Researcher: The site on p53 and DNA damage-regulated protein 1 from Mortierellaceae sets a strand beside helices, mixing backbone groups, greasy side chains and charges of both signs. How does an antibody Fv make up for the water it displaces there?

The target sequence is: MELVSNLQKRELVAEDILTNKELIVDYDRRRNSNREALSKLKKELSQEKKVWVNLGDMFIKMPKENVEKMIKKDQTTLDEEIADIRETMKQKVVELEQLEGGDGSKSRAFQLKGMK

The starting Fv is: VH: EVQLVESGPALVKPTQTLTLTCSFSGFSLDTYRVNVSWIRQPPGKALEWLALIEENPVLLYITYSSSLKTRLTISKDTSKSQVVLTMTNMDPVDTATYYCARKDEDYDDPDYVFDLWGRGTLVTVSS VL: QPVLTQPPSASGTPGQRVTISCSGSSSNIGSREVSWYQQVPGTAPKLLIYGDDDRPSGVPDRFSGSKSATSASLAISGLQSEDEADYYCAADDGSSSSAYVFGGGTKLTVL

Structure prediction before any mutation:
Amino acid sequence: MELVSNLQKRELVAEDILTNKELIVDYDRRRNSNREALSKLKKELSQEKKVWVNLGDMFIKMPKENVEKMIKKDQTTLDEEIADIRETMKQKVVELEQLEGGDGSKSRAFQLKGMK
Amino acid sequence: EVQLVESGPALVKPTQTLTLTCSFSGFSLDTYRVNVSWIRQPPGKALEWLALIEENPVLLYITYSSSLKTRLTISKDTSKSQVVLTMTNMDPVDTATYYCARKDEDYDDPDYVFDLWGRGTLVTVSS
Amino acid sequence: QPVLTQPPSASGTPGQRVTISCSGSSSNIGSREVSWYQQVPGTAPKLLIYGDDDRPSGVPDRFSGSKSATSASLAISGLQSEDEADYYCAADDGSSSSAYVFGGGTKLTVL
Repeated sequence: MELVSNLQKRELVAEDILTNKELIVDYDRRRNSNREALSKLKKELSQEKKVWVNLGDMFIKMPKENVEKMIKKDQTTLDEEIADIRETMKQKVVELEQLEGGDGSKSRAFQLKGMK
Repeated sequence: EVQLVESGPALVKPTQTLTLTCSFSGFSLDTYRVNVSWIRQPPGKALEWLALIEENPVLLYITYSSSLKTRLTISKDTSKSQVVLTMTNMDPVDTATYYCARKDEDYDDPDYVFDLWGRGTLVTVSS
Repeated sequence: QPVLTQPPSASGTPGQRVTISCSGSSSNIGSREVSWYQQVPGTAPKLLIYGDDDRPSGVPDRFSGSKSATSASLAISGLQSEDEADYYCAADDGSSSSAYVFGGGTKLTVL
């Protein structure tokens, strides 16, 4: 019973770590797309006053200056989100290591449970 | 695999507007993006780049040759897998073979490489 | 207008090595990667070299590219009769809103 509960906890923590890794990959892809867009705005689109923004299902034309500000703000937000996720992952890796190391510390781990 | 085919009129009168379509096929609809450029070649002369349309999740990038910018419009219809080029006020000097070509997505972002070309379509501008 | 300048023609005999030059400026070849395209008469252009010196799959290794300062060169070793074609260098150009420029082309004749 208590050994099964420890195994369930380890699986949940490992799943959380994998989910956070995938989220970092997705956020990093968004950062790369934003970096590409900023580069194009400075180079190929340097003379344009308005640019087409991708909203998924549609495109809208907006002043380039406003779009640059929006992209730069999104880059700041993504940097902060990735840092927060990395900190969370460090904590969950430590938690997983403690749960795996706790397999040999039978009495302490089993005392803390209350599992059926 | 992606294939490009140009279509449009073979003969256009001076002052008319040329509309060319680049149709692409041979890929699944699961978000493969095809970025397209138009290049022309007058008979016996050099290649001349005209326009590029490309997109990513943030922006749609449209660029034109500076000398022809006021006459060109490029657009993309993702639902029909087509890119359309419109060129206004045609003149006999615009007689050329018009090609559409793919910009390769596997290379670094700032440099254009056209790795797949259509066969081209000859457009003659004559009265 | 700085267009990439190529000799209008070049020639060689089978088995020889031929080079085709492409002169540009700091706004194109000097700061951007060079591509080369081969166009057999009556056909569409085909990518031959990208990234200054890389070959796409299916292009023989007897085709090679190089670049120094604001000039690029295409070399063809072991010249064969099917190499008779027009050759164009091309690059991005940062000095104008035209994002891409082609050289004037070089007609290669195999004697």

Modeller: Every structure and binding effect here is a prediction, presumably a sensible one, and none is measured. Numbering runs sequentially along each chain, and binder residues are marked VH or VL.

The starting Fv docks mainly through CDR-H2. VH Val58 and VH Leu60 pair their backbones with target Asn54 and Trp52, while side chains from the same loop rest against the helices.

Researcher: The first trial combines VH L60V and VL D92N. Besides its backbone bond, VH Leu60 lies against target Trp52 and Phe59, whereas VL Asp92, in CDR-L3, has no lasting target contact. What happens?

Modeller: Predicted affinity rises sharply, and this becomes the reference, the best design so far, on which further swaps are made. VH Val60 keeps the backbone bond and touches target Asn54 and Phe59, and VH Glu55 gains a hydrogen bond to target Asn54. VL Asn92 still makes no steady contact. Valine's preference for strands may suit the backbone pairing, but neither swap can be credited alone.

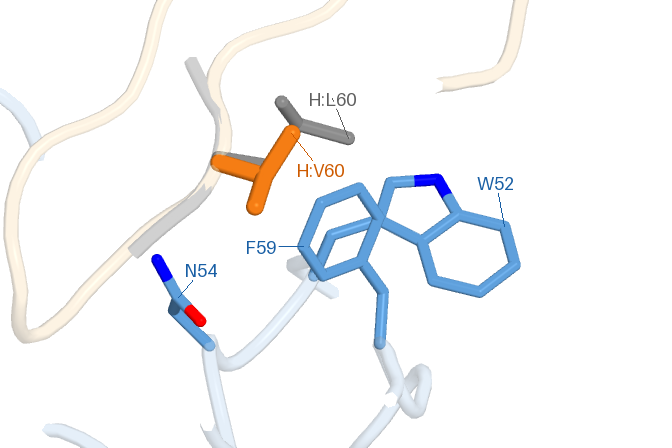
VH L60V beside target Trp52, Asn54 and Phe59, with the old side chain gray, the new one orange and target residues blue. These views use one predicted model apiece and draw its polar contacts as dashes; a bond that most other predictions lack is treated as absent in the text.

Researcher: VH Pro57 rests on target Ser33. What does VH P57G do?

Modeller: Predicted affinity falls, so proline stays. Glycine only grazes target Asn54, and VH Asn56 loses its backbone hydrogen bond to that residue. Proline's ring probably holds a loop shape that flexible glycine cannot maintain.

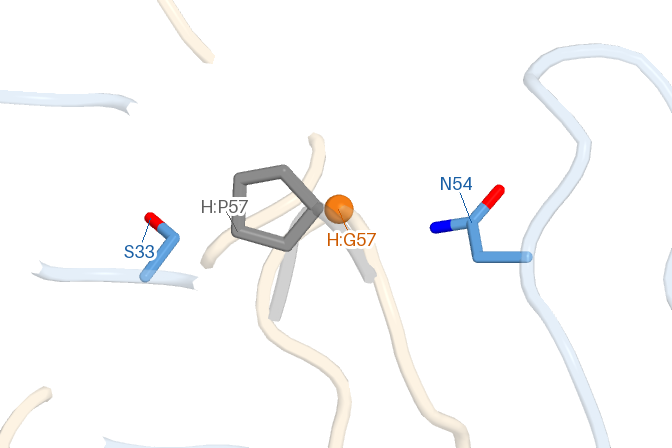
VH P57G with target Ser33 and Asn54.

Researcher: And VH N56S? The asparagine hydrogen-bonds to target Glu36 and the backbone of target Ser33, and through its own backbone to target Asn54.

Modeller: Predicted affinity is about level, and the reference stands. Serine retains only the bond to target Asn54. VH Glu54 loses its salt bridge with target Lys40, while VH Glu55 comes against target Phe59. The asparagine's side-chain bonds seem to add little, perhaps because water serves their partners equally well.

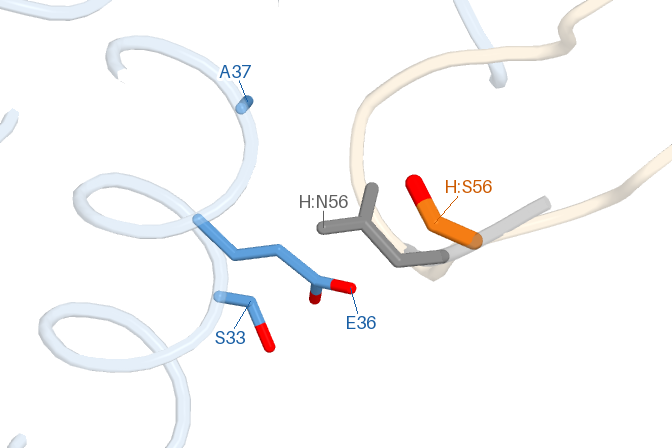
VH N56S with target Ser33, Glu36 and Ala37.

Researcher: VH Val58 sits among target Ser33, Asn34, Ala37 and Ile71. How does VH V58T fare?

Modeller: It lowers predicted affinity and is dropped. Threonine keeps the backbone pairing and the contacts with target Ala37 and Ile71, and adds hydrogen bonds to target Ser33 and Asn34. Its shape is close to valine's, so the likely problem is that those bonds do not repay stripping water from its hydroxyl.

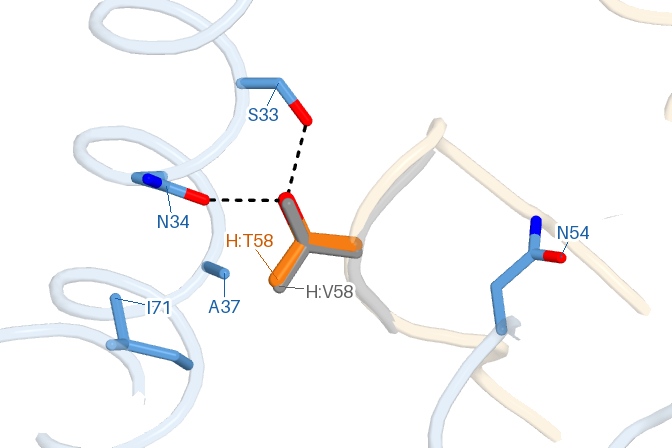
VH V58T with target Ser33, Asn34, Ala37, Asn54 and Ile71.

Researcher: Next come VH I53L and VH N56L together. VH Ile53 just brushes target Phe59, and VH Asn56 has its bonds to target Ser33, Glu36 and Asn54.

Modeller: Predicted affinity falls steeply, and neither is kept. The Fv cannot be placed reliably on the target, so contacts offer no explanation and the blame cannot be divided.

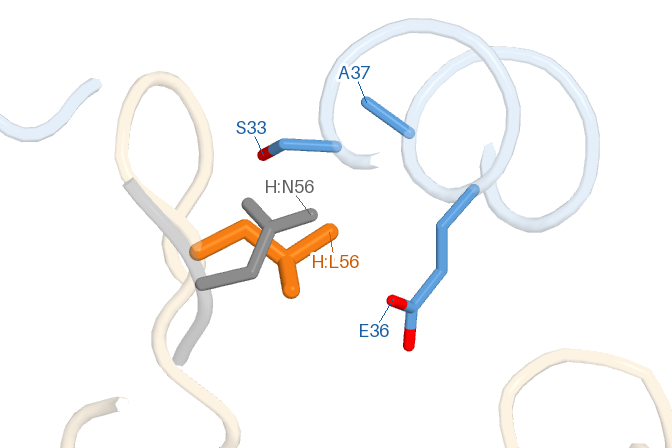
VH N56L with target Ser33, Glu36 and Ala37.

Researcher: What about VH L59G? That leucine nestles against target Ala37, Leu41 and Val53.

Modeller: There is a large fall in predicted affinity, with no dependable docking, and leucine stays. Removing the side chain presumably empties a hydrophobic space between helix and strand, and also loosens the loop.

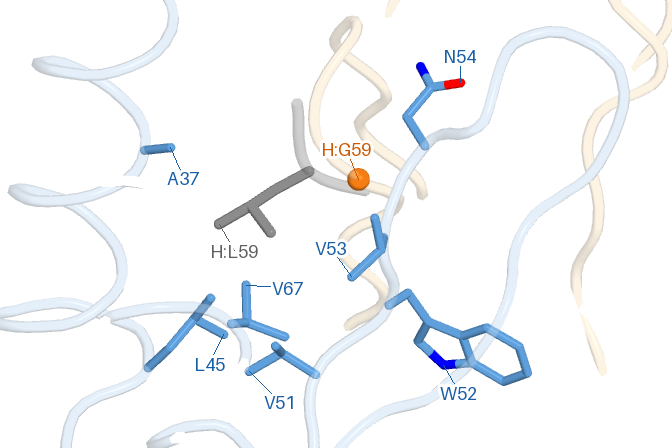
VH L59G laid onto the reference pose, with target residues including Ala37, Leu45, Val51 and Val53.

Researcher: VH V58A returns to the valine touching target Ser33, Asn34, Ala37 and Ile71. What follows?

Modeller: Predicted affinity falls a long way, and the swap is discarded. The binding geometry is uncertain, but a lone methyl group is probably too short to cover the surface that valine reaches.

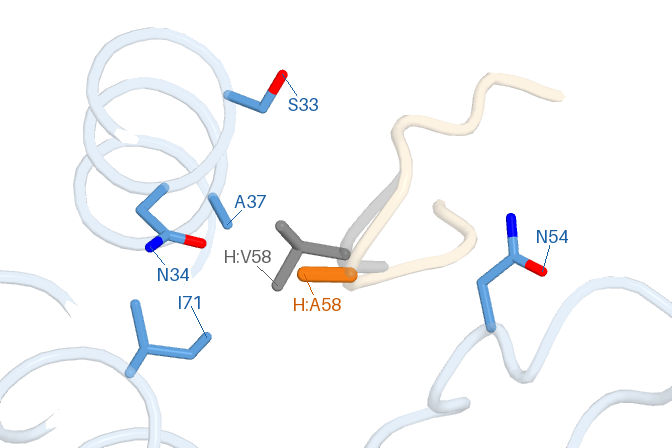
VH V58A with target Ser33, Asn34, Ala37, Asn54 and Ile71.

Researcher: And VH V58G, replacing the same valine with the same neighbours?

Modeller: Again predicted affinity falls heavily, with no trustworthy placement, so valine remains. Taken with threonine and alanine, this suggests the position needs both bulk and a nonpolar surface.

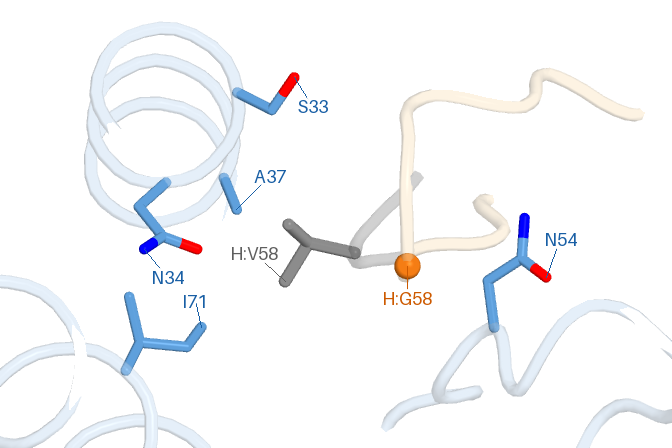
VH V58G laid onto the reference pose, with target Ser33, Asn34, Ala37, Asn54 and Ile71.

Researcher: VH N56Y puts an aromatic ring where asparagine bonds to target Ser33, Glu36 and Asn54. Which way does it go?

Modeller: Predicted affinity rises, making this the new reference. Tyrosine lies along target Ser33, Glu36, Ala37 and Lys40, and the Fv shifts. VH Ile53 now leans on target Phe59 and VH Pro57 on target Arg30, while VH Val58 leaves target Ser33 and Ala37. Covering the helix with a broad ring seems worth more than the asparagine's bonds, which fits serine shedding some of them harmlessly.

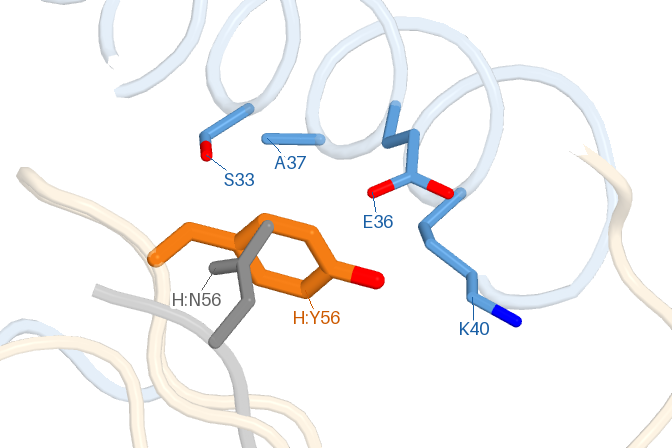
VH N56Y with target Ser33, Glu36, Ala37 and Lys40.

Researcher: In this reference, VH Glu54 forms a salt bridge with target Lys40, and VH Leu59 contacts target Ala37, Leu41, Leu45 and Val51. What comes of VH E54I with VH L59W?

Modeller: The pair brings a steep fall in predicted affinity and is set aside. Isoleucine hardly reaches target Lys40. Tryptophan keeps leucine's partners and adds that lysine, but VH Val60 no longer presses on target Trp52. The lost salt bridge, crowding by the large ring, or both could be responsible.

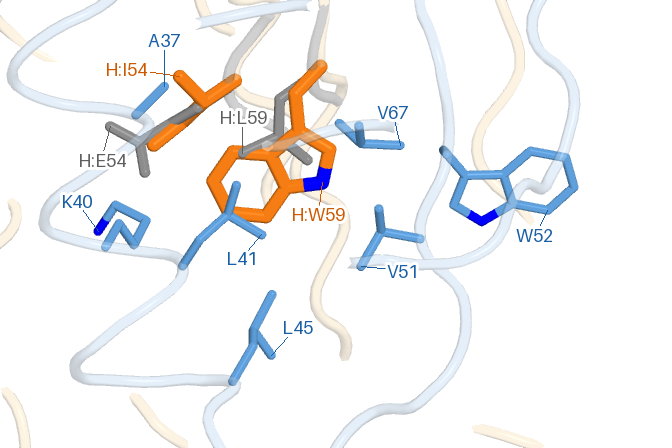
VH L59W and VH E54I with target residues including Ala37, Lys40, Leu41, Leu45 and Val51.

Researcher: VH E54R reverses the charge of the glutamate paired with target Lys40. What is the result?

Modeller: A rise in predicted affinity, and the swap joins the reference. VH Arg54 forms a salt bridge with target Glu36. VH Arg33, in CDR-H1, gives up its own bridge to that glutamate and sits near the like-charged target Arg30. VH Val60 adds contact with target Val53, and framework VH Thr78 bonds to the backbone of target Asp57. The helix offers both charges, and switching partners may seat the Fv better along the strand.

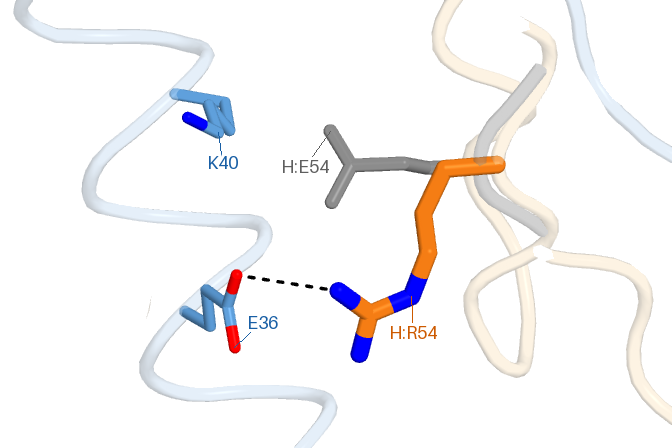
VH E54R with target Glu36 and Lys40.

Researcher: Consider VH P57D with VH L59Y. The proline now touches target Arg30, Ser33 and Asn34, and the leucine still meets target Ala37, Leu41, Leu45 and Val51.

Modeller: Predicted affinity falls sharply, leaving the reference as it is. No convincing arrangement of the complex emerges. Losing proline's rigidity or forcing a larger, more polar group into leucine's place might each hurt, but this trial cannot separate them.

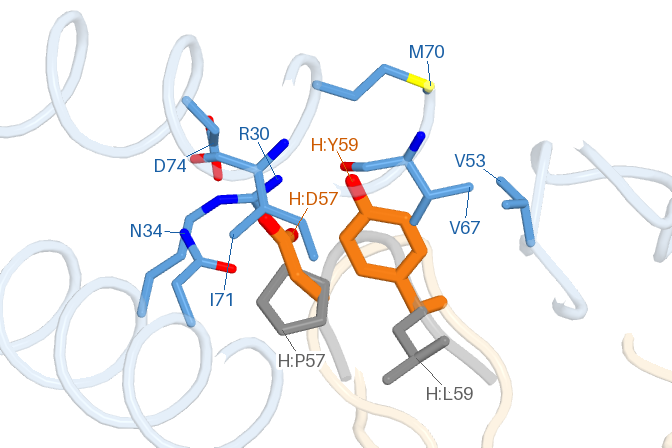
VH L59Y and VH P57D laid onto the reference pose, with target residues including Arg30, Asn34, Val53 and Ile71.

Researcher: VH Val60 pairs its backbone with target Trp52 and lies against target Trp52, Val53, Asn54 and Phe59. How does VH V60N compare?

Modeller: Predicted affinity falls by a wide margin, so valine is retained. Asparagine preserves the backbone bond and the aromatic contacts, and even hydrogen-bonds to target Asn54. Target Phe59 trades VH Thr78 for VH Ser75 as a neighbour. A polar amide is probably costly to bury here, and asparagine favors strands less than valine does.

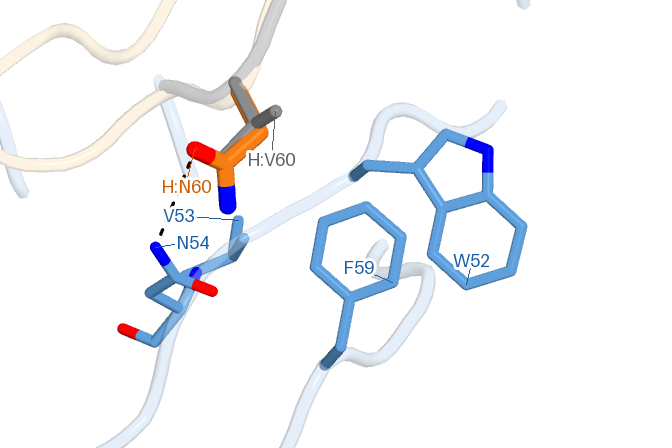
VH V60N with target Trp52, Val53, Asn54 and Phe59.

Researcher: What of VH E55Q, where the glutamate hydrogen-bonds to target Asn54?

Modeller: Predicted affinity is essentially unchanged, and the swap is not adopted. Glutamine keeps that bond and settles against target Asn54 and Phe59, while the VH Arg54 salt bridge and the VH Thr78 hydrogen bond disappear. Gains and losses may cancel, and the negative charge itself looks dispensable.

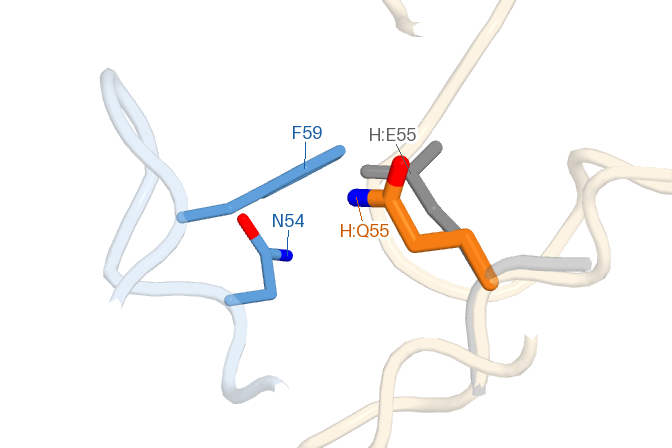
VH E55Q with target Asn54 and Phe59.

Researcher: And VH P57I with VH Y61V? The proline contacts target Arg30, Ser33 and Asn34, and the tyrosine spans target Lys40, Glu44 and Leu45.

Modeller: Predicted affinity falls greatly, and both are rejected. Of those partners, isoleucine keeps only target Arg30 and valine only target Leu45. The salt bridges rearrange, VH Arg54 ends up near the like-charged target Lys40, and VH Val58 loses target Met70. Reduced coverage of the helices is a plausible cause, though each swap's share is unknown.

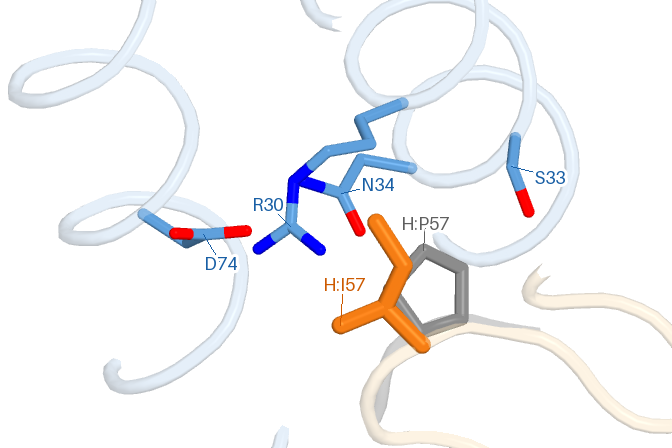
VH P57I with target Arg30, Ser33, Asn34 and Asp74.

Researcher: Which design is best overall?

Modeller: The one carrying VH E54R, VH N56Y, VH L60V and VL D92N. Its predicted affinity is far above that of the start, and its interface is modelled with confidence.

Its sequence is: VH: EVQLVESGPALVKPTQTLTLTCSFSGFSLDTYRVNVSWIRQPPGKALEWLALIREYPVLVYITYSSSLKTRLTISKDTSKSQVVLTMTNMDPVDTATYYCARKDEDYDDPDYVFDLWGRGTLVTVSS VL: QPVLTQPPSASGTPGQRVTISCSGSSSNIGSREVSWYQQVPGTAPKLLIYGDDDRPSGVPDRFSGSKSATSASLAISGLQSEDEADYYCAANDGSSSSAYVFGGGTKLTVL

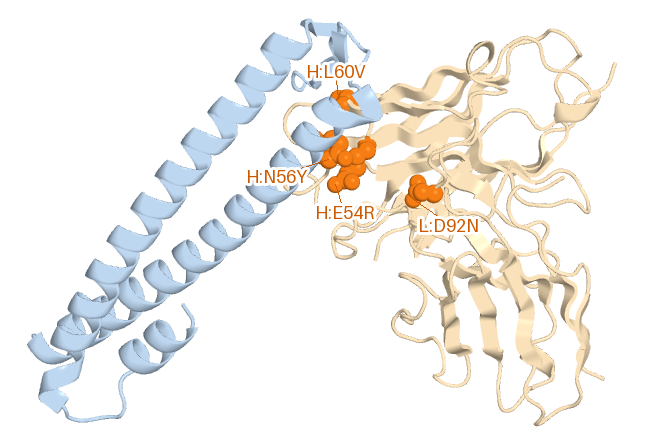
The whole final complex, with the target pale blue, the binder pale orange and side chains that differ from the start as orange spheres.

Researcher: So what does this target want from a binder?

Modeller: The predictions favor a CDR-H2 that pairs with the target's strand through a nonpolar core. VH Val58 and VH Val60 supply the backbone bonds, the former touching target Met70 and Ile71 and the latter target Trp52 and Phe59. Between them, VH Leu59 fits among target Ala37, Leu41, Leu45 and Val51.

Around that core they favor a rigid VH Pro57, a broad VH Tyr56 on the helix, and a positive VH Arg54 facing target Glu36. VH Tyr61 is probably worth keeping, though it is never changed alone, and VH position 55 accepts glutamate or glutamine.

They argue against glycine at VH 57 to 59, a smaller side chain at VH 58, and polar groups at VH 58 or 60, even ones that add hydrogen bonds. Large aromatics at VH 59 also look risky, although that evidence comes only from paired swaps.